Side-chain substitutions in a minibinder against a STAS domain-containing protein

A binder for this site must cover exposed leucine, isoleucine and methionine side chains while accommodating the charged and polar groups among them. The site is a surface of helices and loops on a STAS domain-containing protein from Gammaproteobacteria, and an 83-residue minibinder meets it with its second and third helices.

Target sequence: MTIHLEEDGETCRLAIEGEMSIYEAADHKNGLFERLEGCREMVLDLSGVGELDSAGLQLLLMLKREAEAGGKRLQLVNHSQAVYAVLELLKMEQHFGDPMVIPAEWRTP

Starting binder sequence: SEVEVEIKVSLRGKEKEFTVILGPDKEDYVEEMVKVLQEFFPPDSPNVKKFKEHLRVAWELDPDEAIKNAKSHIKLFLYKLEQ

In silico complex, binder last:
Amino acid sequence: MTIHLEEDGETCRLAIEGEMSIYEAADHKNGLFERLEGCREMVLDLSGVGELDSAGLQLLLMLKREAEAGGKRLQLVNHSQAVYAVLELLKMEQHFGDPMVIPAEWRTP
Amino acid sequence: SEVEVEIKVSLRGKEKEFTVILGPDKEDYVEEMVKVLQEFFPPDSPNVKKFKEHLRVAWELDPDEAIKNAKSHIKLFLYKLEQ
Repeated sequence: MTIHLEEDGETCRLAIEGEMSIYEAADHKNGLFERLEGCREMVLDLSGVGELDSAGLQLLLMLKREAEAGGKRLQLVNHSQAVYAVLELLKMEQHFGDPMVIPAEWRTP
Repeated sequence: SEVEVEIKVSLRGKEKEFTVILGPDKEDYVEEMVKVLQEFFPPDSPNVKKFKEHLRVAWELDPDEAIKNAKSHIKLFLYKLEQ
């Protein structure tokens, strides 16, 4: 799992590539939370996330909780199909703030 | 502290409801959550072992979130088994 960081004023923009899974989540937890501490808004680009399991999901939920506790904003953008499938399964499409922007072809009629 | 949670699962046409008491520590959490899968799998199956690994990681990341999201952990784990 690779995390790319770009800072613009008080906004941190992170792109995650690879798996958010039990094999990766613990290794990256401290880095993500340290970066959240240093910004007022975190924009998390999930386009490169090929796998999301329960550990990866919990990491996202923990980030949301920590951002709210610190008066910060967490925004998830560019959801991969893998991430969207998990959030739809769990009915968490709106849990992380604004509605997800996804290709219409991913929605089942 | 301990949290009482009602969990409803369906797998392979079987549907079961459970009342579990989660916490106060990691092994109590893991043991209670595993009871849900033991209706579908033997205690020594690879699926139960894998579920335990997921639950331990979830607890190590954050115990309060692991308990709060117990239903989601089970639902997602069962979903992944069907892939």

All structures and binding effects described here are computed, not measured. Each round alters the best binder so far, called the reference, and is judged against it.

In round 1, Ser72→Glu strengthens the predicted association with the target relative to the starting design. Serine, in the binder's third helix, touches target Leu90, and the longer glutamate also reaches Met92. Its methylene groups probably cover more of this nonpolar patch. Binder His73 also gains a hydrogen bond to target Ser54. The variant becomes the reference.

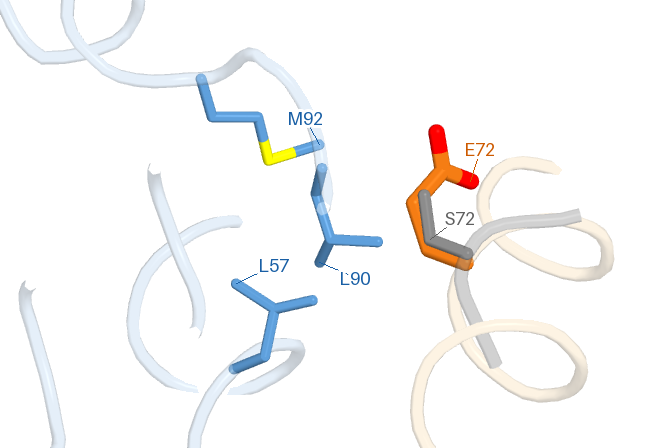
Ser72→Glu, with the old side chain in gray, the new one in orange, and target Leu57, Leu90 and Met92 in blue. These views use one predicted model apiece and draw its polar contacts as dashes; the text follows the consensus of the predictions, so the two can differ.

In round 2, the predicted effect of Lys68→Arg on binding is an improvement. The third-helix lysine has no steady partner, whereas arginine lies against target Arg65. Flat guanidinium groups can stack despite their like charge, which may explain a gain that comes even as binder Asp62 loses its salt bridge to that residue. Arg68 joins Glu72 in the reference.

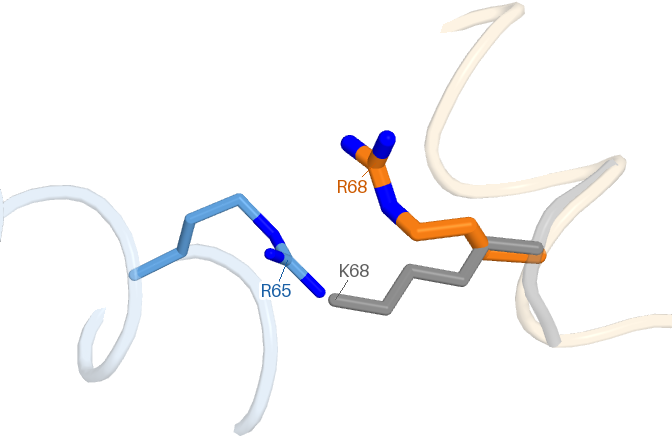
Lys68→Arg beside target Arg65.

In round 3, Glu65→Arg is expected to render the binder far less potent at binding the target. The glutamate, early in the third helix, rests against target Gln58, Leu61 and Met62 and forms a salt bridge with target Arg65. Arginine replaces that bridge with a likely repulsion, and binder Arg68 no longer lies against the target arginine. Glu65 stays.

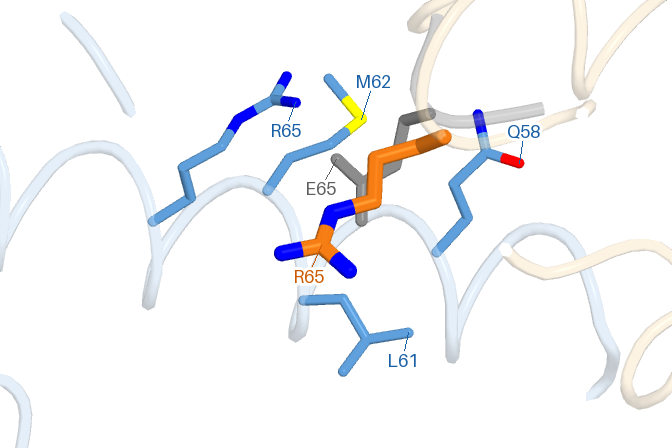
Glu65→Arg with target Gln58, Leu61, Met62 and Arg65.

In round 4, the Lys50→Ile variant's predicted affinity is roughly maintained. The second-helix lysine hydrogen-bonds to target Tyr23, while isoleucine makes no lasting contact, so that bond appears to contribute little. The substitution is not adopted.

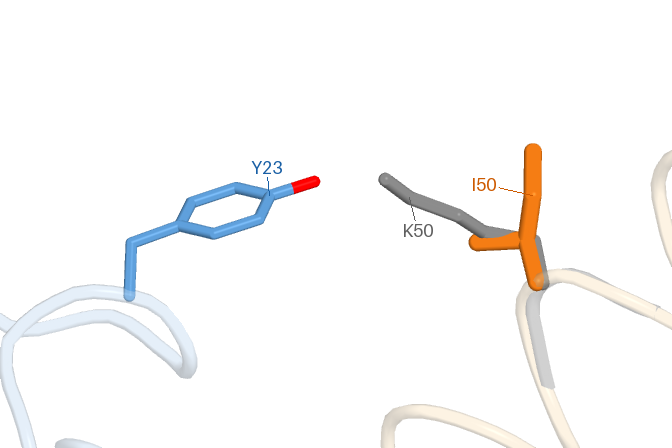
Lys50→Ile near target Tyr23.

In round 5, Ser10→Asn/Glu65→Ile/Arg68→Gln/Lys80→Arg weakens the modelled association. Position 10, in the first strand, lies off the interface. Ile65 keeps the glutamate's neighbours but cannot form its salt bridge, and Gln68 loses touch with target Arg65. Arg80 preserves a salt bridge to target Glu51 but trades a hydrogen bond to the Leu52 backbone for contact with Asp53. The losses around target Arg65 are a plausible cause, though not isolated here. The reference stands.

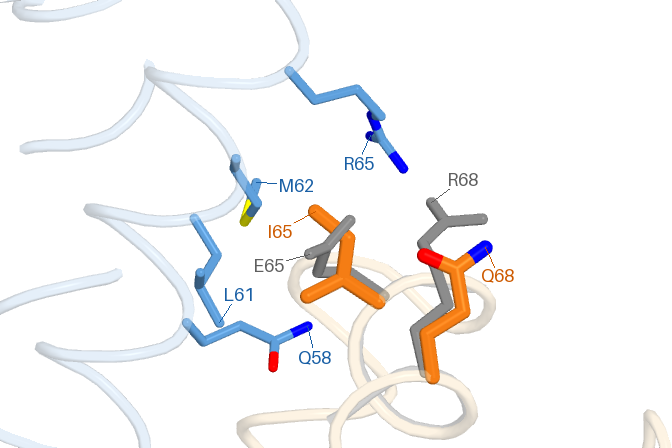
Glu65→Ile/Arg68→Gln with target Gln58, Leu61, Met62 and Arg65.

In round 6, the computed effect of Leu61→Ile/Asp62→Thr/Asn69→Glu/Tyr79→Leu on binding is a large reduction. At the end of the second helix, Ile61 touches target Ala26 but gives up the leucine's contacts with Ala25 and Leu59. Thr62, in the binder's loop, adds a hydrogen bond to target Lys29, Glu69 adds a salt bridge to target Arg65, and Leu79 still meets target Leu89. The new polar links may fail to offset poorer packing, but no single substitution can be blamed. None is kept.

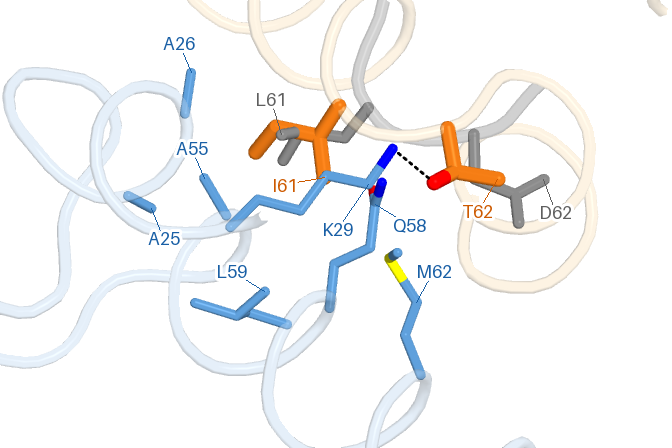
Leu61→Ile/Asp62→Thr with target Ala25, Ala26, Lys29, Leu59 and Met62.

In round 7, Glu65→Asp is predicted to make the binder much less potent at binding. Aspartate retains the salt bridge to target Arg65 but, being a methylene shorter, no longer reaches target Leu61. Charge alone therefore seems insufficient, although the contact changes are modest for so large a loss. Glutamate is retained.

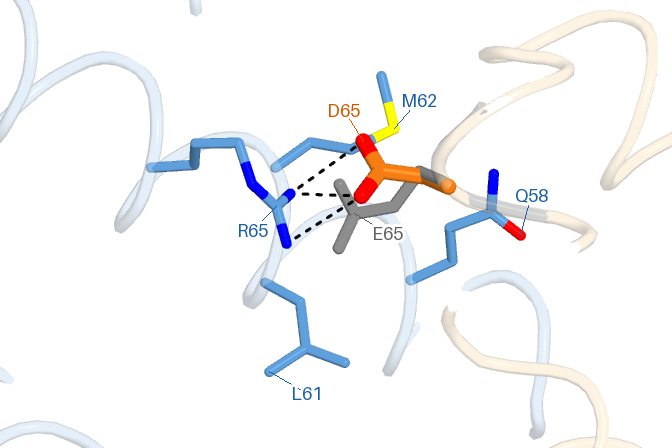
Glu65→Asp with target Gln58, Leu61, Met62 and Arg65.

In round 8, the Glu65→Tyr variant's computed affinity decreases sharply. Tyrosine touches the same target residues as glutamate, but target Arg65 loses both that salt bridge and its contact with binder Arg68. A new bridge from binder Asp64 apparently does not compensate. Position 65 seems to need reach and negative charge together, and it remains glutamate.

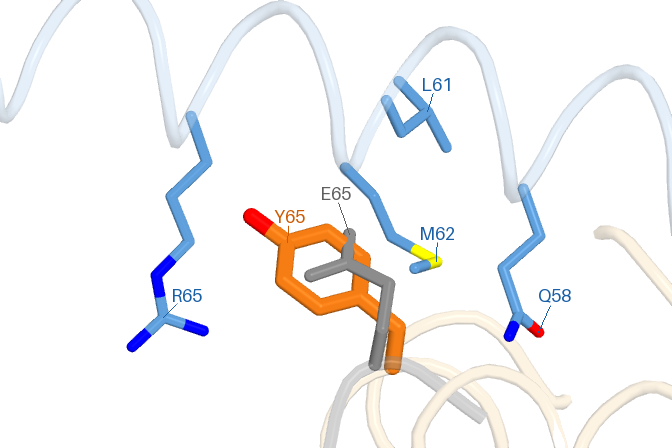
Glu65→Tyr with target Gln58, Leu61, Met62 and Arg65.

In round 9, Val57→Tyr/Glu65→Ile/Ala66→Thr/Asn69→Leu weakens the predicted association. Tyr57 extends from target Ile22 to Tyr23, Thr66 hydrogen-bonds to target Gln58, and Leu69 settles against target Gln58 and Leu61, which asparagine only grazes. Losing the Glu65 salt bridge and the hydrogen bond from binder His54 to target Asp53 may outweigh these additions. The reference is unchanged.

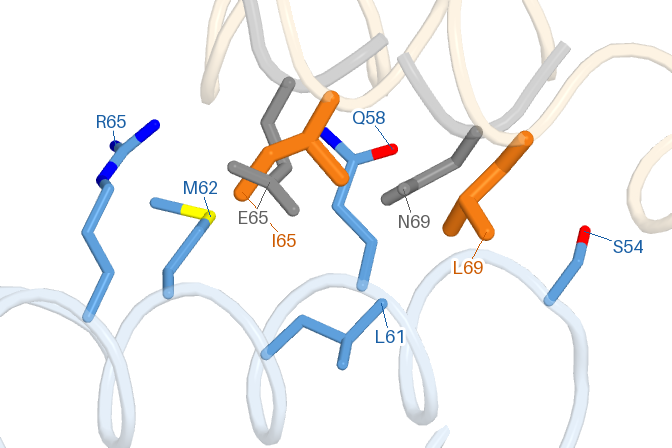
Glu65→Ile/Asn69→Leu with target Ser54, Gln58, Leu61, Met62 and Arg65.

In round 10, the predicted effect of His54→Ser/Glu65→Phe/His73→Asn/Tyr79→Arg on binding is a large reduction. In the reference, His54 hydrogen-bonds to target Asp53, Glu65 pairs with target Arg65, His73 hydrogen-bonds to target Ser54 and Gln58, and Tyr79 covers target Leu89. The variant cannot be placed reliably on the target, so its contacts are unknown. Changing so many interface positions may leave too little to orient it, and it is dropped.

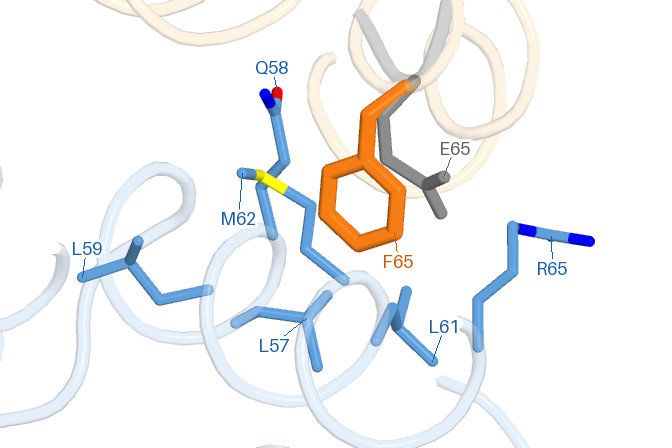
Glu65→Phe, laid onto the reference's pose, with target Gln58, Leu61, Met62 and Arg65.

In round 11, Leu76→Arg is expected to leave the binder far less potent at binding. The third-helix leucine sits among target Asp53, Ser54, Leu57 and Val86. Arginine gains a salt bridge to target Glu51 and a hydrogen bond to the Leu52 backbone but loses Leu57. Placing a charge in this partly nonpolar spot probably costs more than those bonds return. Leu76 stays.

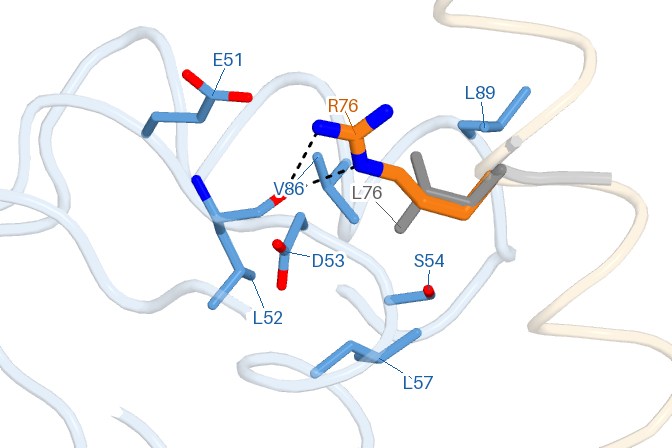
Leu76→Arg with target Glu51, Leu52, Asp53, Ser54, Leu57 and Val86.

In round 12, the His54→Pro/Leu61→Phe/Glu72→Arg/Leu76→Ile variant's modelled affinity decreases. Pro54 loses the hydrogen bond to target Asp53 and may strain the second helix. Phe61 gives up target Leu59 and a backbone hydrogen bond to Lys29. Arg72 keeps the glutamate's partners, and Ile76 exchanges target Ser54 for Leu90. These effects cannot be separated, and the set is discarded.

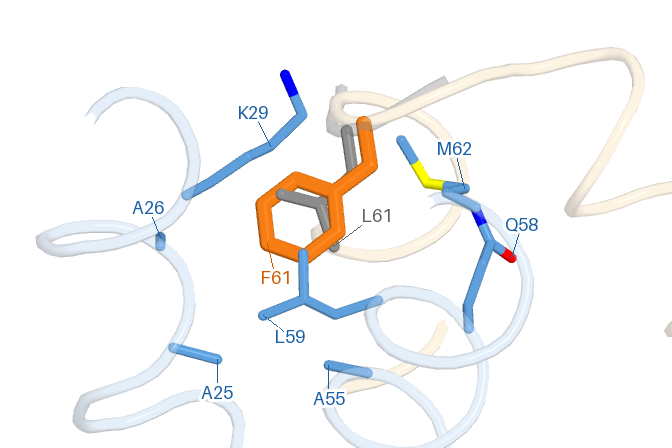
Leu61→Phe with target Ala25, Ala26, Lys29, Leu59 and Met62.

In round 13, Arg68→Gln on its own weakens the predicted association. Glutamine only brushes target Arg65, consistent with the idea that arginine's benefit comes from lying closely against it. Arg68 is retained.

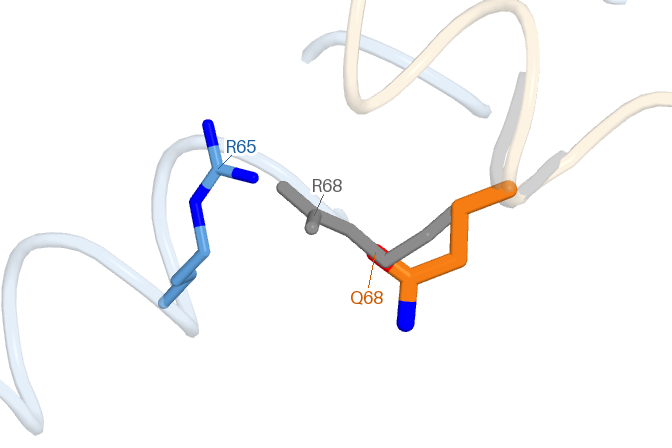
Arg68→Gln beside target Arg65.

In round 14, the computed effect of Glu15→Val on binding is essentially neutral. Neither side chain at this second-strand position makes steady contact with the target, which likely explains the result. The reference keeps glutamate.

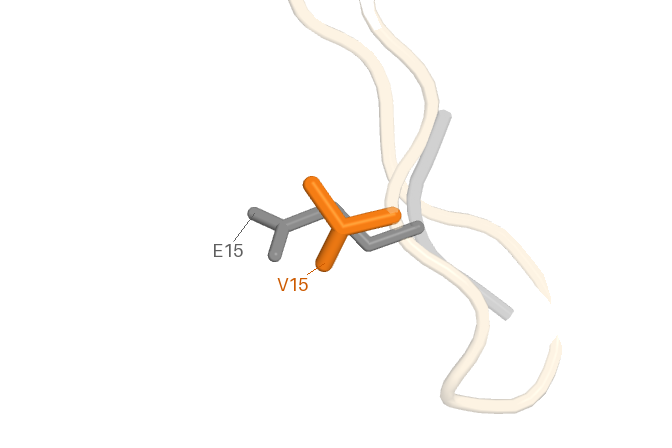
Glu15→Val, with no target residue close enough to draw.

In round 15, Leu61→Ser is predicted to render the binder less potent at binding. The backbone hydrogen bond to target Lys29 survives, but the leucine's packing against target Ala25, Lys29, Leu59 and Met62 disappears. This suggests that the nonpolar side chain matters in its own right, and leucine stays.

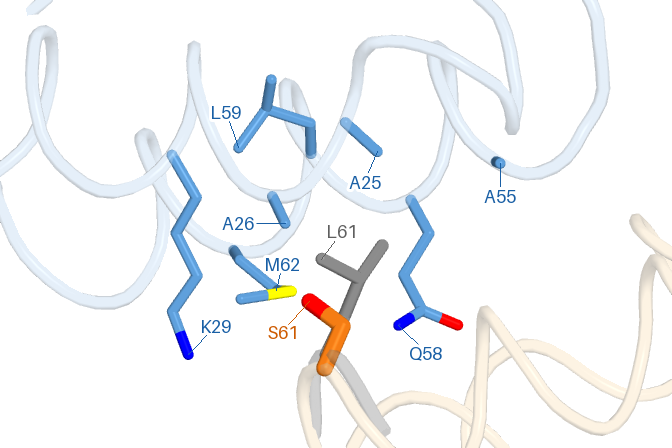
Leu61→Ser with target Ala25, Lys29, Leu59 and Met62.

In round 16, the Arg68→Glu variant's predicted affinity decreases greatly. Glutamate turns a like-charge pairing with target Arg65 into a salt bridge, so its own contacts do not explain the result. Repulsion from nearby binder Glu65 and Glu72 may contribute, as may packing lost elsewhere against target Leu57, Leu59 and Leu61. The substitution is rejected.

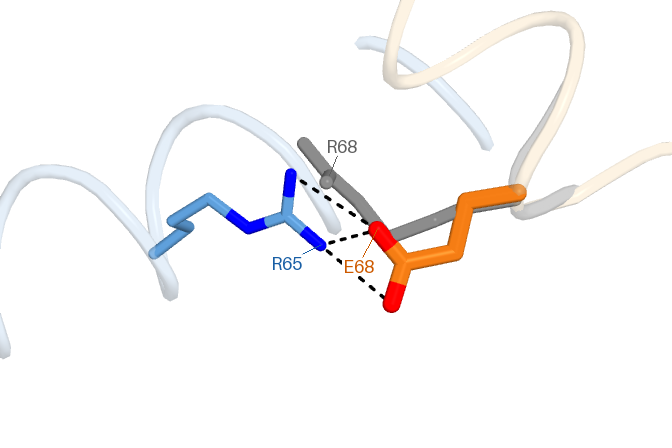
Arg68→Glu beside target Arg65.

In round 17, His54→Phe weakens the modelled association. Phenylalanine touches target Ile22 and Asp53 but cannot supply histidine's hydrogen bond to the aspartate, and binder His73 loses its bond to target Ser54. A polar ring appears better suited here, and His54 remains.

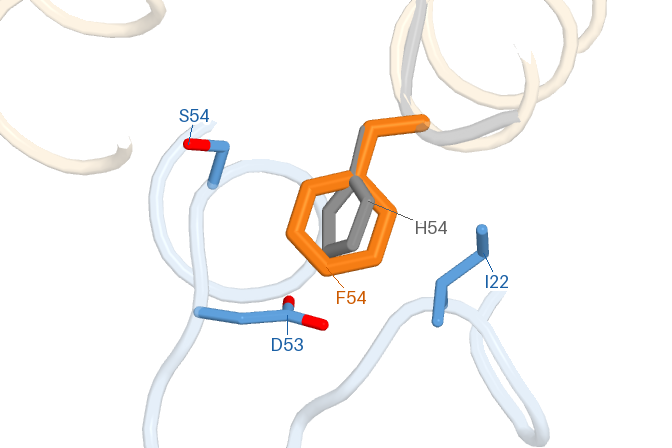
His54→Phe with target Ile22, Asp53 and Ser54.

In round 18, the predicted effect of Val9→Ala/Ala58→Val/Lys75→Arg/Tyr79→Trp on binding is an improvement. Val58, in the second helix, keeps alanine's backbone hydrogen bond to target Gln58 and adds packing against Ser54, Ala55 and Gln58. In the third helix, Trp79 extends beyond target Leu89 to Ala85, while Arg75 stays against target Leu89 and Leu90 without lysine's hydrogen bond to the Leu89 backbone. Ala9 is off the interface. Broader nonpolar coverage is a plausible cause, but no substitution can be credited alone. All four are carried forward.

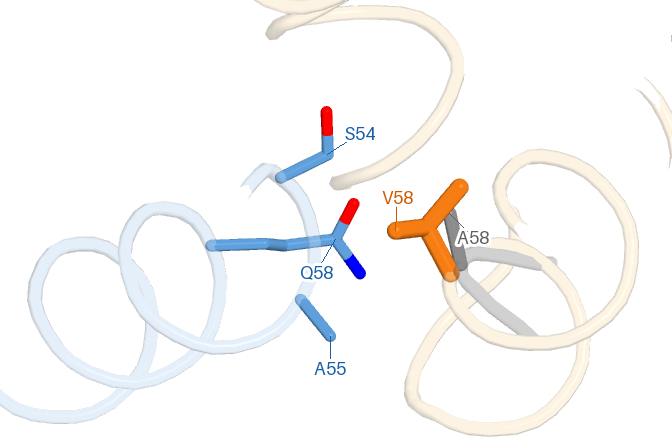
Ala58→Val with target Ser54, Ala55 and Gln58.

The best design overall carries Val9→Ala/Ala58→Val/Lys68→Arg/Ser72→Glu/Lys75→Arg/Tyr79→Trp. It is predicted to bind far better than the start, and its interface is modelled with confidence.

Final binder sequence: SEVEVEIKASLRGKEKEFTVILGPDKEDYVEEMVKVLQEFFPPDSPNVKKFKEHLRVVWELDPDEAIRNAKEHIRLFLWKLEQ

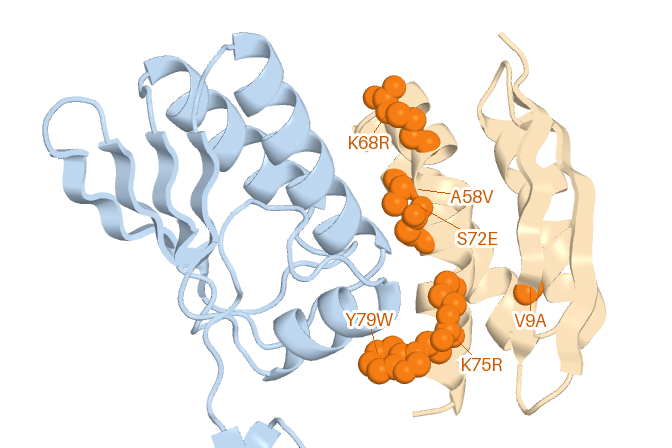
The final complex, with the target in pale blue, the binder in pale orange and the side chains that differ from the start as orange spheres.

The predictions favor a binder that meets target Arg65 with glutamate at position 65 and arginine at 68, places leucines at 61 and 76 against nonpolar surface, and offers target Asp53 a hydrogen-bonding histidine at 54. At 72 they prefer glutamate to serine, apparently for its reach across target Leu90 and Met92. Binder Val58, Arg75 and Trp79 are supported only as part of a group, and the polar contacts of binder His73 and Lys80 persist but are not tested singly. Changes at binder positions 15 and 50 make little difference. The predictions disfavor shortening or removing the acid at 65, glutamine or glutamate at 68, a small polar residue at 61, a positive charge at 76 and a nonpolar ring at 54, and they give no reason to trade established packing for an extra salt bridge.